The target was a cyclophilin-like domain-containing protein from Bacteroidales: MMKKLFLYMLMLLIGVTTSACSSDSDTVPEPPVEEEEGGSTGTAGSFKVNIIVGNSTITATMEDNGAARDFMSRLPLEVTLEDYNNGTEKIFYPEPALSLDDTPRGCAPVPGDITIYEPWGNVAIFCREWSESGSLIKIGHIDGDGINALIGTDDVRVRFERP

The starting design was an 81-residue minibinder: SEFERQARAIDQQFEQALRDLQAEFDALEVKYDKAVALHSEGKGDYSQLIATLKAKMQAVHAEHRQVQKQLKEFRAMIAAL

Predicted starting complex, target first:
């Protein structure tokens, strides 16, 4: 009785908000077709960051760009990384958004990449490979297999600090 | 059991909604990245198109995050039973 009533009430609260809207009334003009390849290159050994995850400490090597420098200027930083897209990335929203001065756009993330999503400035740490995106900016990479401390579908509390 | 079948059906509805939202976001992002590239290359003024696409992407992103949170809460409740 109670389990059935709970599922019924849950279906009423959840199912209606997500499956209904595929209206095409907002047609956006398509931009002209041109393709450009972005380079993805890290400058090894520029800066180091410790990332404390529970009882583990992992390290990251940061890029030599403006956003990475701004990120470093805010340490120590303790945040909850929100799981996004079923274990694909761990995200948080820095306040204020990181500066993008001297920071080229575009990367194809691999596991361990620390990135910014340019349109609204969240920081995303990738746990899986992702396709090339002109809206992603690489700011660092977790060293070695340290990304294994973040893999999974849970939100993760972390502390970023200088070594 | 009937409970388990209903729980799996709800889970599948959540997963489908997440896939649909991801596809919508990916299509918008392709257009956004192209518009930004053309704009930055001086090939036209795409400021309004960029702003429109960003607003749509923000809305889809917010809904995807909400649905993902609801699915996690649903799975946690089922696992506790």
């Amino acid at each position: 009785m109670m389990k059935k009533l709970f599922l019924y009430m849950l279906m009423l609260l959840i199912g209606v908000t997500t499956s209904a809207c595929s209206s095409d009334s907002d047609t956006v003009p398509e931009p002209p077709v041109e393709e450009e390849e972005g380079g993805s290159t890290g400058t090894a050994g520029s800066f180091k960051v410790n990332i404390i995850v529970g009882n583990s400490t992992i390290t990251a090597t940061m890029e030599d760009n403006g956003a990475a420098r701004d990120f470093m200027s805010r340490l120590p930083l303790e945040v909850t990384l929100e799981d996004y897209n079923n274990g694909t990335e761990k995200i948080f929203y820095p306040e204020p958004a990181l500066s993008l001065d001297d920071t080229p756009r575009g990367c194809a993330p691999v596991p361990g990449d620390i990135t910014i999503y340019e349109p609204w400035g969240n920081v995303a740490i990738f746990c899986r490979e992702w396709s090339e995106s002109g809206s992603l900016i690489k700011i660092g990479h977790i060293d070695g297999d340290g990304i294994n401390a973040l893999i999974g579908t849970d939100d993760v509390r972390v502390r970023f600090e200088r070594p | 059991s009937e409970f388990e079948r209903q729980a799996r059906a709800i889970d599948q509805q959540f997963e489908q909604a997440l896939r649909d939202l991801q596809a919508e976001f990916d299509a918008l992002e392709v257009k956004y990245d192209k518009a930004v590239a053309l704009h930055s290359e001086g090939k036209g003024d795409y400021s309004q198109l960029i702003a429109t696409l960003k607003a749509k992407m923000q809305a889809v992103h917010a809904e995807h995050r909400q649905v993902q949170k609801q699915l996690k809460e649903f799975r946690a409740m089922i696992a506790a039973l």

The binder laid two helices across a site built around the target's aromatic residues Y84, Y93, Y117 and W120. Polar target residues, including E82, N85, E118 and S133, bordered these rings, and the target's hydrophobic N-terminal segment lay against the binder's ends. All structures were models, and all effects on binding were computed from them rather than measured.

## Mutant 1

D26L/E29Q/Y32W/K54Y was predicted to bind far more weakly than the starting design, which remained the running best. Originally, the binder's E29 had hydrogen-bonded to target Y117 and S133, and its Y32 to target E118. Binder Y32 and K54 had both rested against target P119, while D26 only grazed target W130. The mutant could not be placed on the target with confidence, so the damage could not be traced to any one mutation.

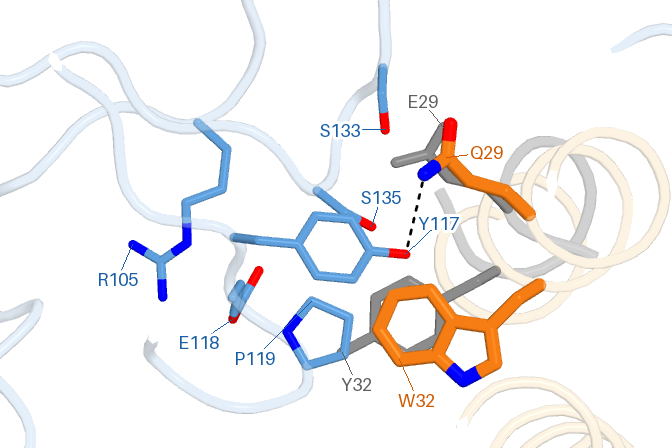
Binder mutations Y32W and E29Q near target Y117, E118, P119 and S133, with old side chains in gray, new ones in orange and target residues in blue. Here and below, any dashes link polar atoms that lie close in one sampled model; the text follows the consensus of the predictions, so the two can differ.

## Mutant 2

Q70R, on the second helix, left predicted binding essentially unchanged and was not kept. The glutamine had brushed target I14, and the longer arginine brushed I14 and T17, neither of which offered it an opposite charge. The binder shifted, and its H64 lost a hydrogen bond to target Y84 at no evident net cost.

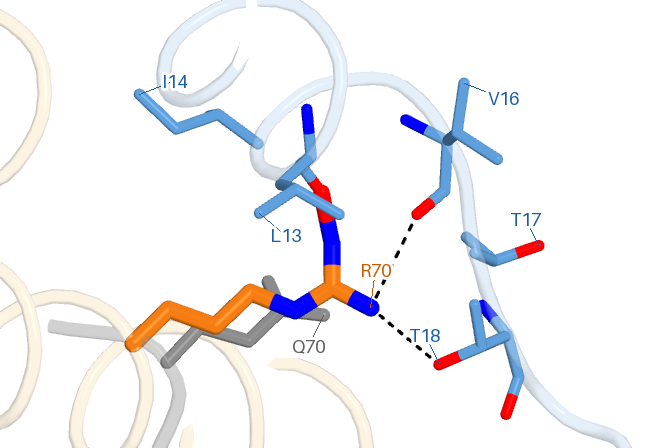
Binder mutation Q70R beside target I14 and T17.

## Mutant 3

For E29L/L49I/E63S/H64T, the predicted effect was strongly negative, and the starting design stayed. No reliable binding geometry emerged. Binder L49 and E63 had made no lasting contact, which cast suspicion on the other mutations. Leucine could not reproduce the hydrogen bonds from binder E29 to target Y117 and S133, and threonine lacked the ring with which binder H64 had met target Y84 and N85.

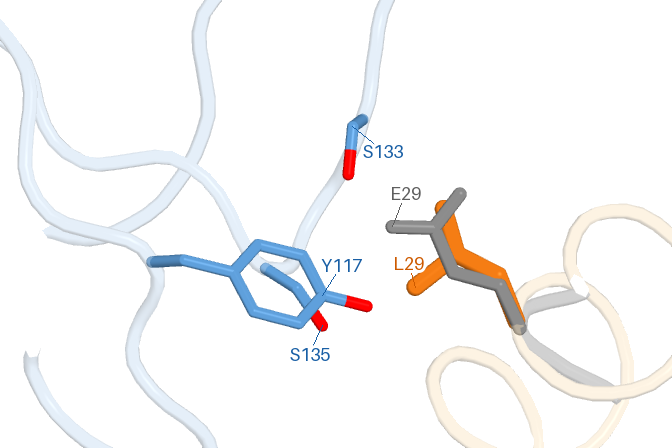
Binder mutation E29L near target Y117, S133 and S135, with the mutant laid onto the earlier design's pose.

## Mutant 4

F14W was expected neither to help nor to hurt appreciably, and was set aside. The phenylalanine, on the first helix, had leaned against target I14. In the shifted model, the larger tryptophan found no consistent partner, suggesting that this hydrophobic contact had contributed little.

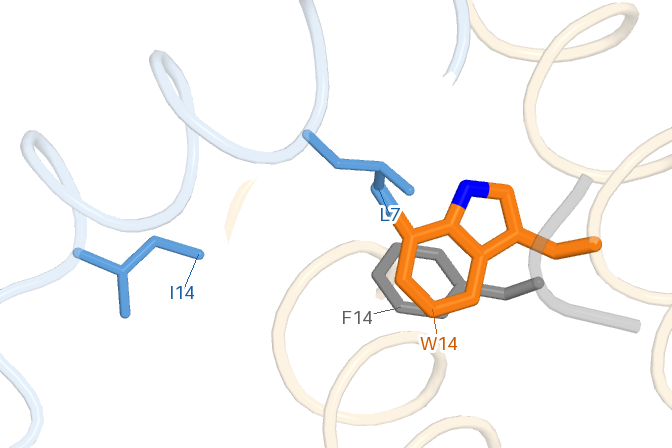
Binder mutation F14W near target L7 and I14.

## Mutant 5

E29D was predicted to boost binding greatly, and it became the running best. Aspartate preserved the hydrogen bonds to target Y117 and S133, although it gave up glutamate's packing against Y117. On the binder's second helix, new hydrogen bonds joined the M57 backbone to target W120, Q58 to the backbone of target P119, and Q68 to target D83. The losses included binder D33's salt bridge to target R105 and binder H64's hydrogen bond to target Y84.

As the only mutation, E29D accounted for the gain. Aspartate carries the same carboxylate on a chain one methylene shorter, so it may have let the binder settle more snugly while sacrificing less side-chain freedom.

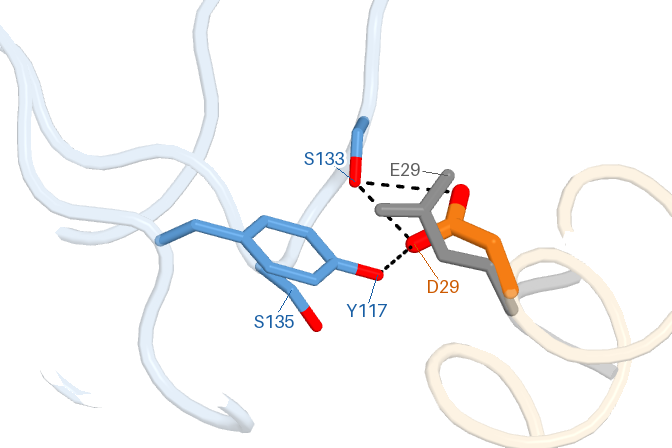
Binder mutation E29D with target Y117, S133 and S135.

## Mutant 6

F25L/Y32N/V60I/H64S was expected to reduce affinity sharply relative to the running best, and was dropped. Binder F25 had touched both target Y117 and W120, whereas leucine reached only W120. Asparagine at 32 lost the tyrosine's hydrogen bond to target E118 and its packing against E118 and P119. Serine at 64 scarcely reached target Y84, and position 60 stayed out of contact. With three rings replaced by smaller groups, the loss of contact surface was a plausible cause, though its division among them was unknown.

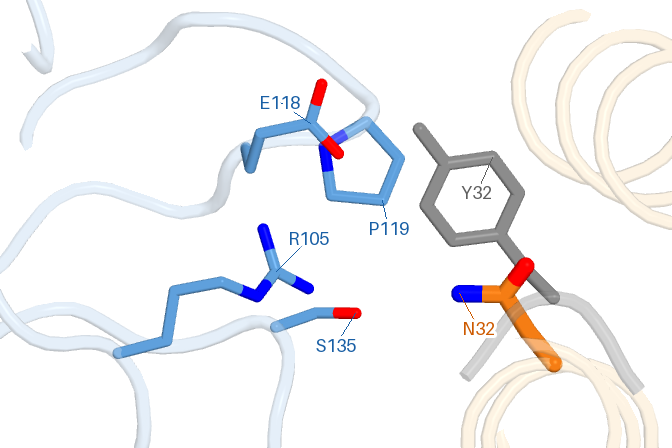
Binder mutation Y32N near target E118, P119 and S135.

## Mutant 7

Predicted binding held about steady with Q66E, which was not carried forward. The glutamine had only skimmed target T17, and the glutamate made no lasting contact after the binder shifted. A charge on this margin probably remained solvated, with little to gain or lose.

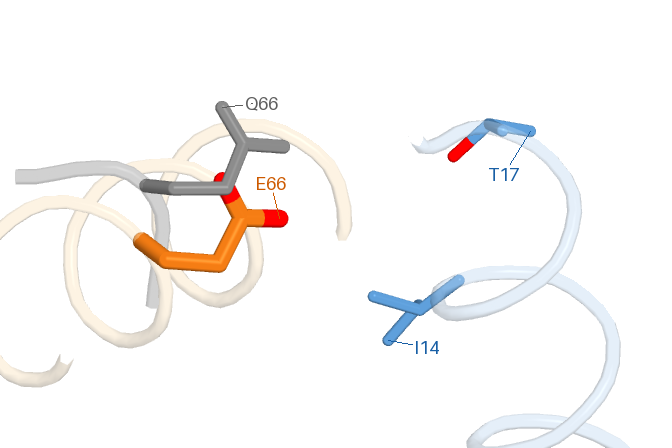
Binder mutation Q66E near target I14 and T17.

## Mutant 8

D29T/Q58I/F74L/M77Q was predicted to diminish binding, so the running best stood. Threonine at 29 kept the hydrogen bond to target Y117 but lost the one to S133. Isoleucine at 58 packed against target W120 but could not make glutamine's hydrogen bond to the backbone of target P119. Near the binder's C-terminus, leucine at 74 retained contact with target L10, and glutamine at 77 gained contact with target F6. The added packing apparently failed to repay the lost hydrogen bonds, which also included that from the binder's M57 backbone to target W120.

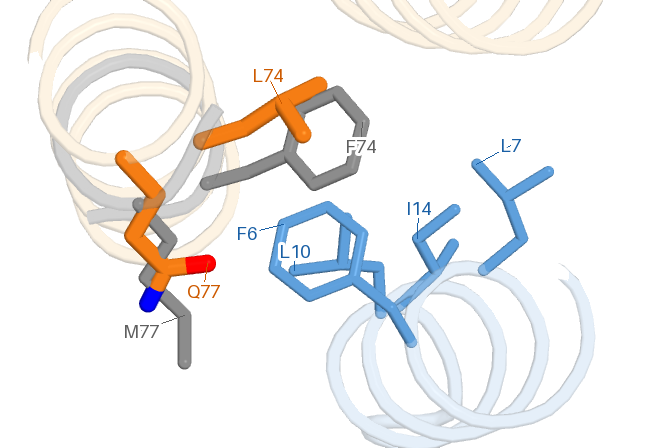
Binder mutations M77Q and F74L near target F6, L7 and L10.

## Mutant 9

I10T/L18K/F25N/L71Q was predicted to bind much more tightly, and it took over as the running best, carrying D29 with it. Binder L18 had lacked a regular partner, but lysine there hydrogen-bonded to target N86, as did the nearby binder E15. Asparagine at 25 exchanged phenylalanine's packing against target Y117 for a hydrogen bond and still touched W120. Threonine at 10 merely brushed target L13, and position 71 remained out of contact.

The binder shifted, giving up some polar contacts, among them those of its Q68 and K72 with target D83. The new hydrogen bonds along the first helix offered a likely explanation for the gain, but no mutation was tested alone.

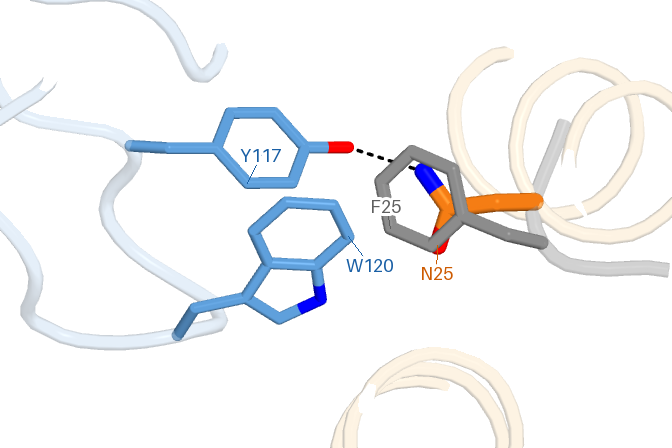
Binder mutation F25N beside target Y117 and W120.

## Mutant 10

K54F was expected to hurt binding badly and was discarded. In the running best, this second-helix lysine formed a salt bridge with target E118 and lay against P119. Phenylalanine still touched target P119 and reached M9, but the salt bridge was gone and the binder adopted a different pose. Lysine probably suited the position because it combines a hydrocarbon stem for the proline with a positive tip for the glutamate.

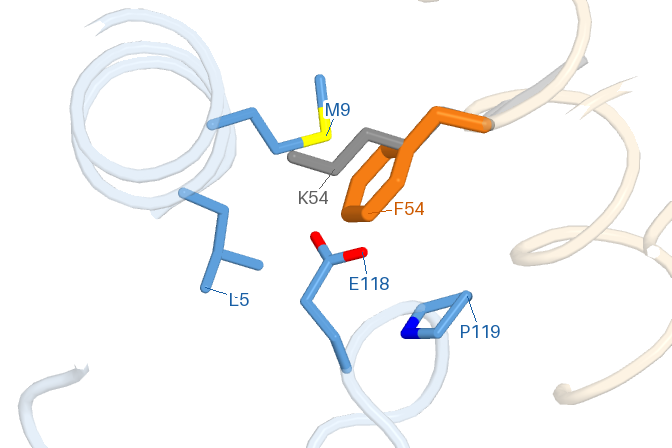
Binder mutation K54F near target M9, E118 and P119, with the old binder laid onto the new pose.

## Mutant 11

The predicted effect of D29A/Q48E/V60I/A76K was large and negative, leaving the running best in place. Binder positions 48, 60 and 76 made no consistent contact before or after. Alanine at 29, however, lost the hydrogen bonds to target Y117 and S133 and retained only a glancing contact with Y117. The binder shifted, and its E15 and K18 let go of target N86. Removal of the carboxylate was the likeliest cause, although it was not isolated.

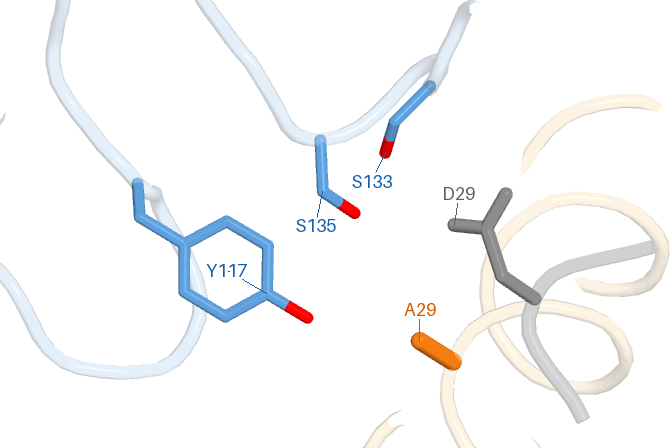
Binder mutation D29A with target Y117, S133 and S135.

## Mutant 12

A17S/D26L/E63D/H64L was expected to reduce affinity and was not adopted. Binder positions 17, 26 and 63 lost only faint contacts. Histidine at 64 had hydrogen-bonded to target Y84 and rested against Y84 and N85, whereas leucine offered only packing, against Y84 and W120. The binder moved, and its first helix lost hydrogen bonds to target N85 and N86. Because the bond from H64 had come and gone in earlier models, this wider rearrangement may have mattered more.

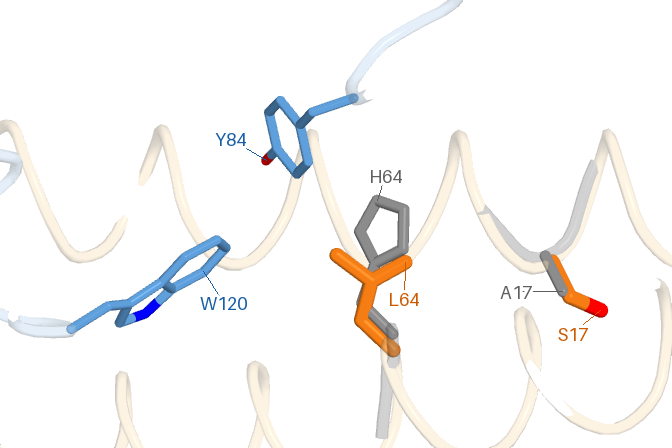
Binder mutations H64L and A17S, with target Y84 and W120 and the old binder laid onto the new pose.

## Mutant 13

N25G/H61I/Q68M/F74I was predicted to diminish binding severely, and the running best was retained. Glycine at 25 abandoned target Y117 and W120, and may also have loosened the first helix. Isoleucine at 61 packed against those rings but lost histidine's hydrogen bonds to target Y84 and Y93. Methionine at 68 stayed against target Y84 without glutamine's bonds to the backbone of D83 and N85, and isoleucine at 74 lost touch with target M9. Hydrophobic contact seemed a poor substitute for these polar links, though the mutations shared the blame.

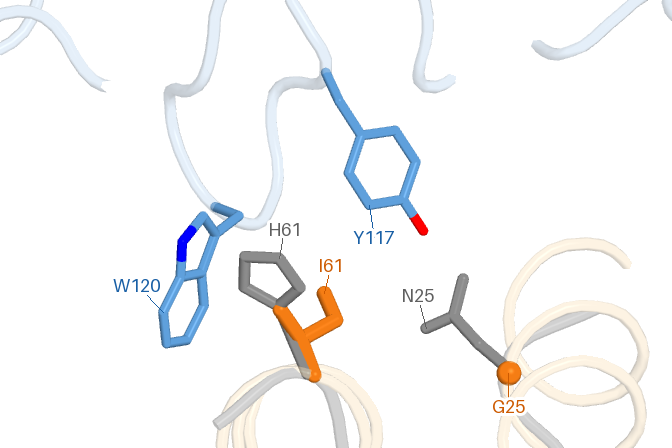
Binder mutations H61I and N25G near target Y117 and W120, with the old binder laid onto the new pose.

## Mutant 14

With E15G/Y32W/E63D/Q68T, the design was predicted to bind far more weakly, so none of these mutations was kept. Glycine at 15 removed a hydrogen bond to target N86. Tryptophan at 32 covered target E118 and P119 as tyrosine had, but lacked the hydroxyl and lost the bond to E118. Threonine at 68, probably too short, no longer bonded to the backbone of target D83 and N85. Position 63 lost only a slight contact with target V16. Polar links thus failed at several separate places, which could together explain the result.

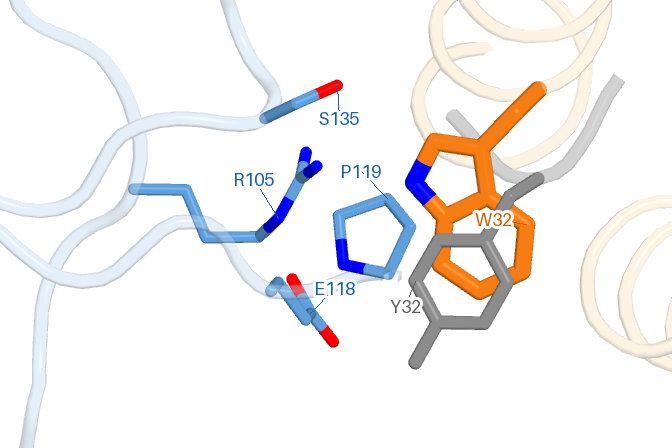
Binder mutation Y32W beside target E118 and P119.

## Mutant 15

I78F had no appreciable predicted effect and was left out. Neither side chain, near the end of the second helix, engaged the target consistently. The binder shifted and its F74 slipped off target M9, suggesting that this contact was dispensable.

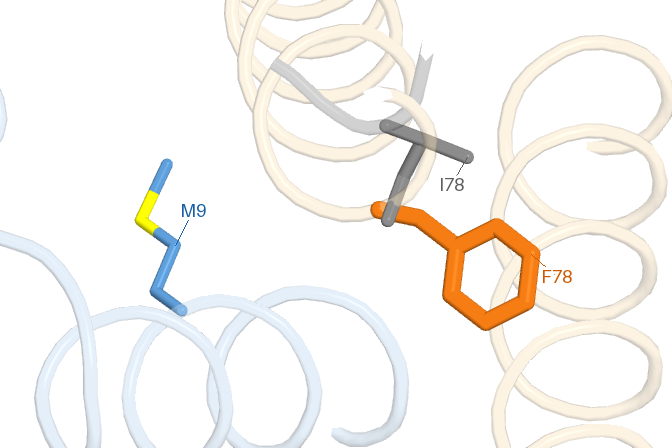
Binder mutation I78F near target M9.

## The design and its target

The best design overall was mutant 9, which carried I10T/L18K/F25N/E29D/L71Q and was predicted, with a confidently modelled interface, to bind far more tightly than the start: SEFERQARATDQQFEQAKRDLQAENDALDVKYDKAVALHSEGKGDYSQLIATLKAKMQAVHAEHRQVQKQQKEFRAMIAAL

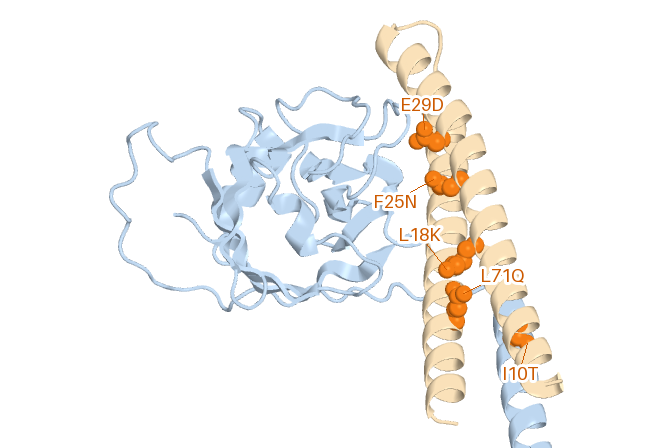
The whole final complex, with the target in pale blue, the binder in pale orange and the side chains that differ from the start as orange spheres.

The predictions favored side chains that both lay against the target's aromatic site and hydrogen-bonded to it. The clearest preferences, each isolated by a single mutation, were aspartate over glutamate at binder position 29, facing target Y117 and S133, and lysine over phenylalanine at 54, facing target E118 and P119.

Combined mutations gave less direct support to the rest. On the binder's first helix, the models favored polar E15 and K18 at target N86, N25 at target Y117 and W120, and Y32 at target E118. On the second, they favored H61 and H64 around target Y84, with Q58 and Q68 reaching the target's backbone. Binder Q22, D33, M57, R65 and K72 also made interface contacts but were never varied.

Single changes at binder positions 14, 66, 70 and 78, toward the target's N-terminal segment, made little predicted difference. The changes to avoid, by these predictions, were those that removed the carboxylate at 29 or the charge at 54, or that replaced the central hydrogen-bonding side chains with purely hydrophobic groups or ones too short to reach their partners.